# Variants of an antibody Fv designed against Wigglesworthia IspD

The target is 2-C-methyl-D-erythritol 4-phosphate cytidylyltransferase (IspD) from Wigglesworthia glossinidia brevipalpis.

Target sequence: MINHPEIIVIFPAAGIGKRMGYKYPKQYIKIKNKTILEHSISLFIDKIYVKKILIAINKKDYWFNKLSILKNKKINIVIGGKSRTESVISALKFVSKVDWVLVHDAVRPCLHKNDLNKLLKVINISPFGAILAAPIYDTVKKSYGNFISHTIKRNKLWRALTPQLFNLKILINCLKIITSKGEIITDESSALEKCGYKLNLVHGRSDNIKITYPEDLNFANFFINNIKE

Starting Fv, with its heavy (HC) and light (LC) chains each numbered sequentially: VH: QVQLVQSGAEVKKPGSSVKVSCKASGGTFSDYAMHWVRQAPGQGLEWIGYIIPLFGIAVYNQKFKDKATITADESTNTAYMELSSLRSEDTAVYYCARNSYRGQEHLFDYWGQGTLVTVSS VL: DIQMTQSPSTLSASVGDRVTITCSASSSISNMHWYQQKPGKAPKLLIYAASSLESGVPARFSGSGSGTEFTLTISSLQPDDFATYYCQQHNSNPYTFGQGTKVEVK

Predicted complex (target, then binder):
Amino acid sequence: MINHPEIIVIFPAAGIGKRMGYKYPKQYIKIKNKTILEHSISLFIDKIYVKKILIAINKKDYWFNKLSILKNKKINIVIGGKSRTESVISALKFVSKVDWVLVHDAVRPCLHKNDLNKLLKVINISPFGAILAAPIYDTVKKSYGNFISHTIKRNKLWRALTPQLFNLKILINCLKIITSKGEIITDESSALEKCGYKLNLVHGRSDNIKITYPEDLNFANFFINNIKE
Amino acid sequence: QVQLVQSGAEVKKPGSSVKVSCKASGGTFSDYAMHWVRQAPGQGLEWIGYIIPLFGIAVYNQKFKDKATITADESTNTAYMELSSLRSEDTAVYYCARNSYRGQEHLFDYWGQGTLVTVSS
Amino acid sequence: DIQMTQSPSTLSASVGDRVTITCSASSSISNMHWYQQKPGKAPKLLIYAASSLESGVPARFSGSGSGTEFTLTISSLQPDDFATYYCQQHNSNPYTFGQGTKVEVK
Repeated sequence: MINHPEIIVIFPAAGIGKRMGYKYPKQYIKIKNKTILEHSISLFIDKIYVKKILIAINKKDYWFNKLSILKNKKINIVIGGKSRTESVISALKFVSKVDWVLVHDAVRPCLHKNDLNKLLKVINISPFGAILAAPIYDTVKKSYGNFISHTIKRNKLWRALTPQLFNLKILINCLKIITSKGEIITDESSALEKCGYKLNLVHGRSDNIKITYPEDLNFANFFINNIKE
Repeated sequence: QVQLVQSGAEVKKPGSSVKVSCKASGGTFSDYAMHWVRQAPGQGLEWIGYIIPLFGIAVYNQKFKDKATITADESTNTAYMELSSLRSEDTAVYYCARNSYRGQEHLFDYWGQGTLVTVSS
Repeated sequence: DIQMTQSPSTLSASVGDRVTITCSASSSISNMHWYQQKPGKAPKLLIYAASSLESGVPARFSGSGSGTEFTLTISSLQPDDFATYYCQQHNSNPYTFGQGTKVEVK
């Protein structure tokens, strides 16, 4: 019996988020009576092709168990690690019987359905995966201390967004290689790059913001109101 | 609200084929499963198969694997079912129905009006 | 295949009667629904997940049961309720319906 693709979604959520000035992790700040984490997950809950959602939390996380989303049977928790990479690796230990995984930031609550759909269509054309990305519009400067070193040509440069879509076996192997070499990465796509795999860029919306600073809360509140479908 | 509008009734001869359409409006098309269900005159409901338009992959009831071909066109928000090698026992009303997923329960929340396919010798 | 067997096949009733329809599954299921169908019309979702009432469905309808045995109840039959009722499992392919229960005027 041929079935549609089934996907497992991983949310690395073990970070503390001290830059927001709150006494608890930033993913638990509420916008419109839901936490940022819940907003970031919500698009995936009702998808027929999503088999499971794995949330990697800090071992000292005292806030997750208070969330009503925990009652949804698709939601499973794992204990994350000291880094984003360790948290994703911890979650991957519980992934089986799927060919594809998505990794999505716990603090990107403004994802549009059409962007997710564009990303997932890459399953039909790539054995490796893809990321959502947006063009860089501002001039990019390389620094030397507190001085400008030079301007980097922004032509063909992109801001990496999430979700990022990966072939499961390839992602696991690349992360094992990168960690065995002690290399530090900022997103999972760079592990595949360093292993020589060609990932697709999928043009995503610029309002798919990552909540990093207090002012981002106002933007997120506005963008969440304007998400359609 | 979601609406499903099907193509009109068809009268066909045995051995021919027919393609029934189901156009969705008022909601998301690509990431919901569109199912096909038939009802022979005076009979109950029988599930045929579904497609998720996003992936373009159809899943069938084994009984209908060689009878039905289910496709979708995302650009027109339309699902199709083609029935081949028609026989008189294929005479039925054919429905499309949208699969919703609520709290890990699959259900058919919206139905098309039905398309009568009559196969007469 | 999971077979769904409804009882009775036909039920004669009067307005105001309490109506009970049963549905038996050939093996244990958890994803079961009830549909109402009037002549010349598409089926309409009535109750989902055995007991949850669909939006816009009158409170006189209720569902119960688990495992292999399920019941649809109409507490006080109204003229609009004369129809055929189908149970349906969505646990495994092929997704099967009961043979239907026609509720008709006595």

All structures and binding effects described here come from computational prediction rather than from measurement.

(1) The first variant carries LC N93W, in CDR-L3, where the original asparagine makes no lasting contact with the target. It is predicted to bind worse than the starting design, and the edit is dropped. The variant cannot be placed reliably on the target, so no contacts can be assigned to the tryptophan. Its large double ring may be hard to accommodate near the target's N-terminus, although this remains conjecture without a dependable structure.

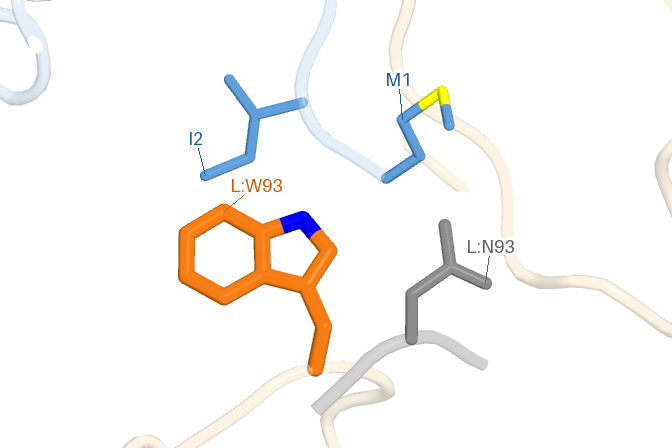
LC N93W is shown with the old side chain in gray, the new one in orange, and target residues M1 and I2 in blue. Dashes in these pictures mark polar contacts in a single prediction; the description keeps to bonds found in a majority of the models.

(2) HC T28Q lengthens a polar side chain in CDR-H1, where the threonine rests against target K113. The edit is predicted to be neutral, and the starting design remains the best design so far. The glutamine lies against target K113 and E229 and hydrogen-bonds to both. Elsewhere, HC D31 gains a salt bridge to target K113, while HC I57 and HC V59 reach target H4 and N3, respectively. The added polar bonds may do little more than replace those the same groups would make with water.

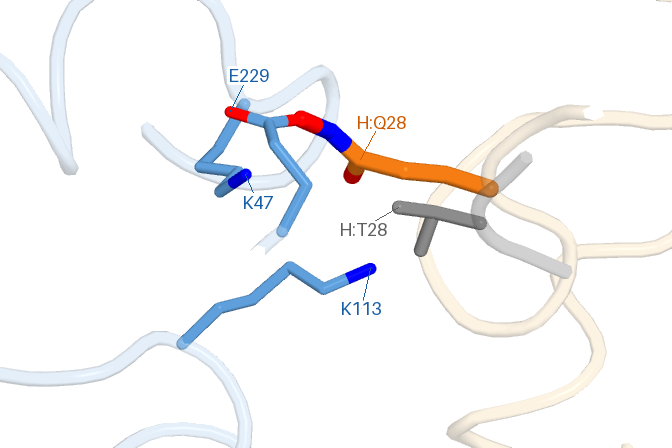
HC T28Q is shown with target residues K47, K113 and E229.

(3) In CDR-H3, HC Q104W puts a bulky aromatic residue in place of a glutamine that lies against target K73 and K74. Predicted binding is weaker, so the glutamine stays. The tryptophan sits against target I45, K71 and N72 instead of the two loop lysines. Although HC D31 and HC Y50 pick up contacts, HC Y101 loses target K74 and HC L54 loses target Y49. Making room for the indole seems to shift the antibody, at a cost that the new contacts do not repay.

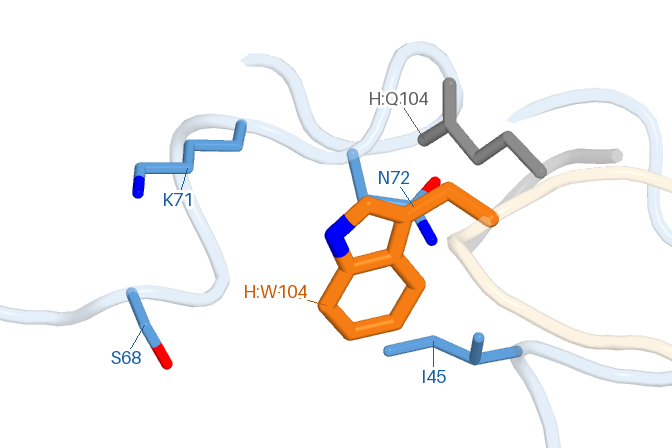
HC Q104W is shown with target residues I45, S68, K71 and N72, with the earlier binder superimposed on the new pose.

(4) LC N93Y replaces the CDR-L3 asparagine, which has no steady partner on the target, with tyrosine. This variant is expected to be a stronger binder and becomes the best design so far. The tyrosine packs against target I2. On the heavy chain, HC A33, I52 and F55 gain contacts with target I48, Y49 and L120, respectively, while HC Q104 no longer packs against target K73. A likely reading is that the single ring offers target I2 a nonpolar partner and fits more easily than tryptophan.

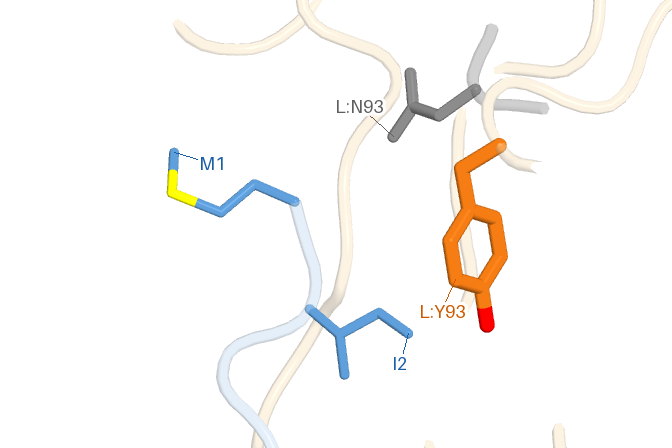
LC N93Y is shown beside target residues M1 and I2.

(5) The variant HC H106V + LC N31D alters both chains. The CDR-H3 histidine packs against target I48, and the CDR-L1 asparagine only grazes target K73. Together the edits are predicted to destabilize the complex severely, and neither is kept. No trustworthy bound structure emerges, so contacts cannot explain the loss. Valine may be too short to cover target I48 as a ring does, but the new negative charge on the light chain could also contribute, and the two effects cannot be separated.

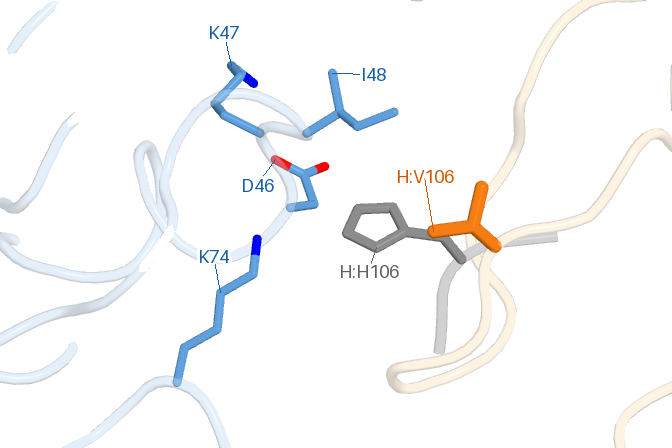
HC H106V is shown with target residues D46, K47, I48 and K74.

(6) HC I57H + HC H106Q changes a CDR-H2 isoleucine that lies against target N3 and H4, together with the histidine on target I48. The pair is predicted to be deleterious and is discarded. HC Q106 still packs against target I48, but HC H57 only brushes target N3 and H4. HC Y32 loses a hydrogen bond to target D46, and HC A33 and I52 lose their contacts with target I48 and Y49, respectively. New interactions form with target N117 and N124. Looser packing around target I48 and the N-terminus may account for the result, though neither edit can be singled out.

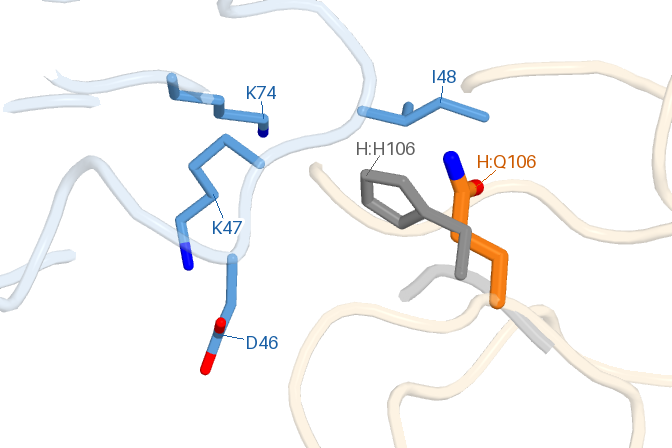
HC H106Q is shown among target residues D46, K47, I48 and K74.

(7) HC Q104S + HC H106Y shrinks one CDR-H3 side chain and enlarges another. In the best design so far, the glutamine touches target N72 and hydrogen-bonds to the backbone of target K73, while the histidine rests on target I48. The combination is predicted to stabilize the complex, and both edits are carried forward. The serine keeps the backbone hydrogen bond and packs against target K73. The tyrosine contacts target I48 and K74, and hydrogen-bonds to that lysine and to the backbone of target K47. HC Y101 also gains packing with target N72. Tyrosine plausibly suits a hydrophobic residue with polar surroundings because it offers both a ring and a hydroxyl, but the gain can be credited only to the pair.

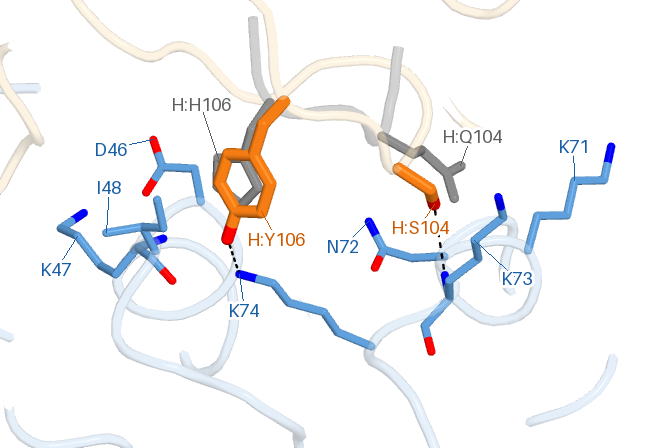
HC Q104S + HC H106Y is shown with target residues D46 to I48 and K71 to K74.

(8) HC N99K introduces a positive charge at the start of CDR-H3, where the asparagine makes only glancing contact with target I48. Predicted binding is about the same, and the edit is not retained. The lysine is likewise at the margin of target I48. CDR-H2 gains interactions with target N3, P5 and N124, whereas CDR-H1 loses hydrogen bonds to target K113 and D46, along with packing on the latter. These changes may roughly cancel, and the added charge finds no partner on the target.

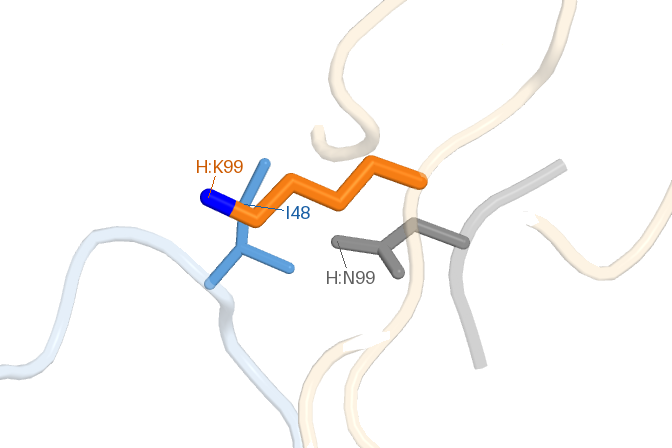
HC N99K is shown near target residue I48.

(9) LC Y93V exchanges the tyrosine that contacts target I2 for a small, branched hydrophobic residue. The variant is predicted to bind about as well as the best design so far, which keeps its tyrosine. Valine also packs against target I2, and CDR-H1 adds contacts with target K113, N117 and E229. This suggests that nonpolar contact with the isoleucine matters more here than the ring or its hydroxyl.

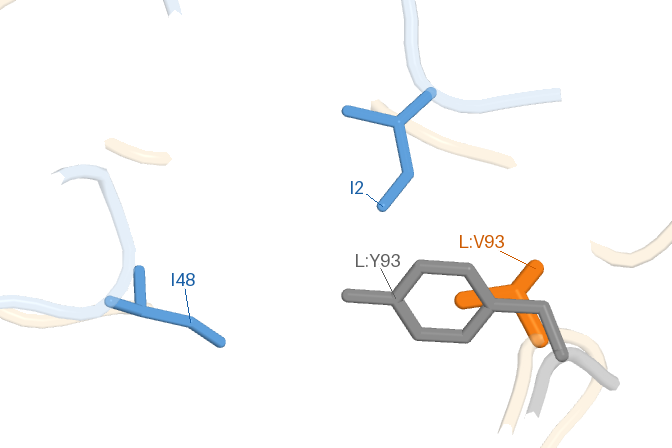
LC Y93V is shown with target residues I2 and I48.

(10) With HC N99V, the asparagine at the edge of target I48 gives way to a nonpolar residue of similar size. The edit is predicted to leave the stability of the complex essentially unchanged and is set aside. Valine makes no persistent contact with the target. Other residues gain interactions with target N3, D46 and K47, while HC I52 loses target Y49 and HC F55 loses target L120. The asparagine's slight contact therefore appears to be dispensable.

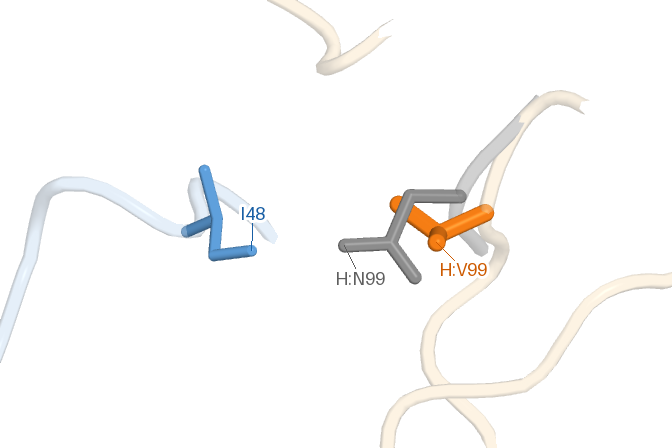
HC N99V is shown with target residue I48.

(11) HC N99Q keeps the amide of the asparagine that skims target I48 and extends the side chain by one methylene group. Predicted binding is stronger, making this the best design so far. The glutamine still only grazes target I48, and no interactions are gained or lost elsewhere, so the contacts do not explain the improvement. The longer neutral amide might support the conformation of CDR-H3 in a way that lysine and valine do not, but this is speculative.

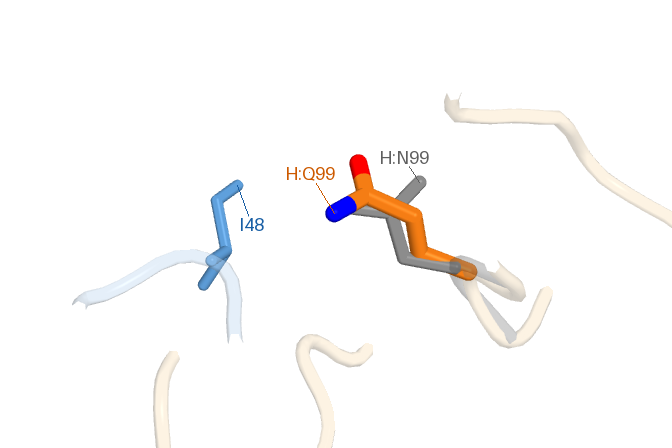
HC N99Q is shown alongside target residue I48.

(12) HC V59Q places a longer, polar side chain in CDR-H2, where valine lightly touches target I2, N3 and H4. The variant is expected to be neither a stronger nor a weaker binder, and valine is retained. The glutamine hydrogen-bonds to the backbone of target M1 and N3 and packs against target I2. Chain ends are often mobile and well hydrated, so the cost of ordering this one and displacing its water may offset the new bonds.

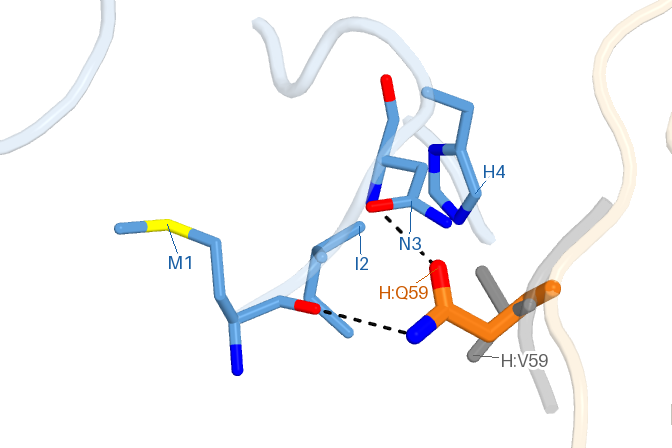
HC V59Q is shown with target residues M1, I2, N3 and H4.

(13) HC T28Y substitutes an aromatic residue for the CDR-H1 threonine that leans on target K113. The change is predicted to be neutral and is not carried forward. Tyrosine packs against the same lysine and gains no other partner. Taken with the glutamine variant, this points to a tolerant, probably peripheral position where extra size adds little.

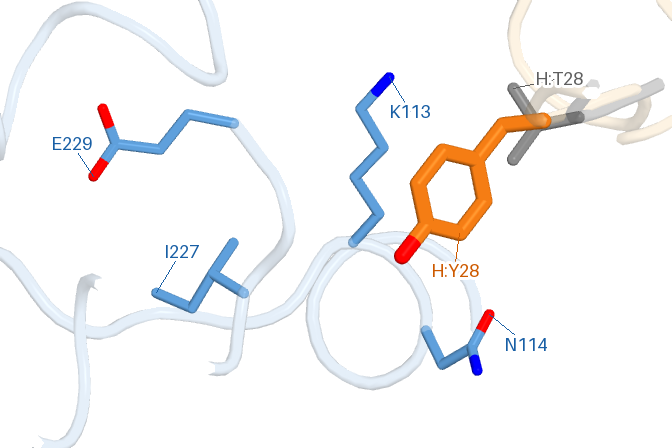
HC T28Y is shown with target residues K113, N114, I227 and E229.

(14) HC L54Y replaces the CDR-H2 leucine that sits between target Y49 and the helical target residues N117, L120 and K121. The variant is predicted to bind far worse, and the leucine stays. Its bound arrangement is too uncertain for any contacts to be read. The leucine probably fills a confined hollow between loop and helix that cannot accept a longer, rigid side chain with a polar tip.

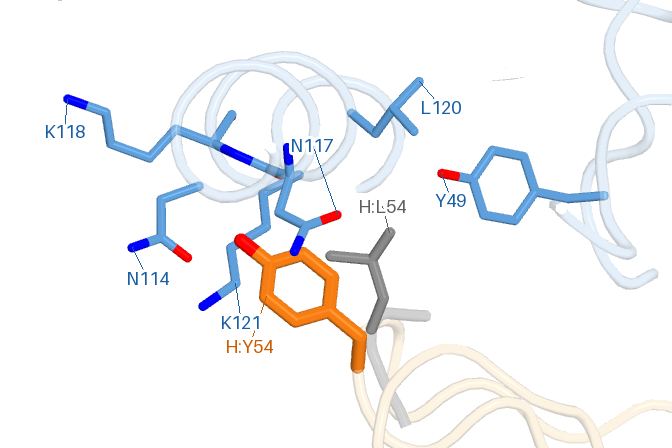
HC L54Y is shown with target residues Y49, N114, N117, K118, L120 and K121.

The best design overall is variant 11, which carries HC N99Q + HC Q104S + HC H106Y + LC N93Y. It is expected to be a far stronger binder than the starting design, and its interface is modelled with confidence.

Final sequence: VH: QVQLVQSGAEVKKPGSSVKVSCKASGGTFSDYAMHWVRQAPGQGLEWIGYIIPLFGIAVYNQKFKDKATITADESTNTAYMELSSLRSEDTAVYYCARQSYRGSEYLFDYWGQGTLVTVSS VL: DIQMTQSPSTLSASVGDRVTITCSASSSISNMHWYQQKPGKAPKLLIYAASSLESGVPARFSGSGSGTEFTLTISSLQPDDFATYYCQQHNSYPYTFGQGTKVEVK

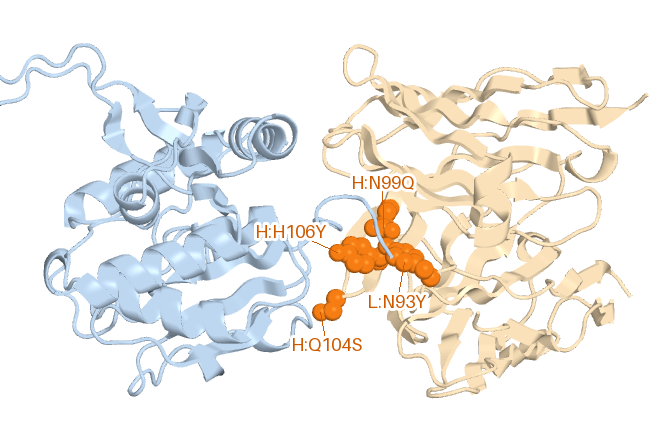
The whole final complex is shown with the target in pale blue, the binder in pale orange, and the side chains that differ from the start as orange spheres.

Against this target, the predictions favor a hydrophobic center with a polar rim. CDR-H2 supplies much of the center. HC L54 and F55 lie against target Y49 and L120, while HC Y50 and I52 cover target H4 and I48. Around them, the acidic HC D31, E74 and E105 pair with target K47, K121 and K73, respectively, and HC Y32 and Y101 hydrogen-bond to target D46 and N72. Of these positions only HC 54 is varied, with leucine strongly preferred to tyrosine, so the roles of the others rest on the modelled structure alone.

In CDR-H3, the favored combination is a small hydrogen-bonding residue at HC 104, next to the backbone of target K73, with a tyrosine at HC 106 that covers target I48 and bonds to the polar groups nearby. Glutamine is preferred at HC 99, for reasons the contacts do not reveal. At LC 93 the predictions favor a side chain that can pack against target I2, with tyrosine and valine serving about equally well.

Extra hydrogen bonds from HC 28 or HC 59 bring no predicted gain. The predictions argue against tryptophan at LC 93 or HC 104, against tyrosine at HC 54, and against both paired edits that remove the ring from HC 106.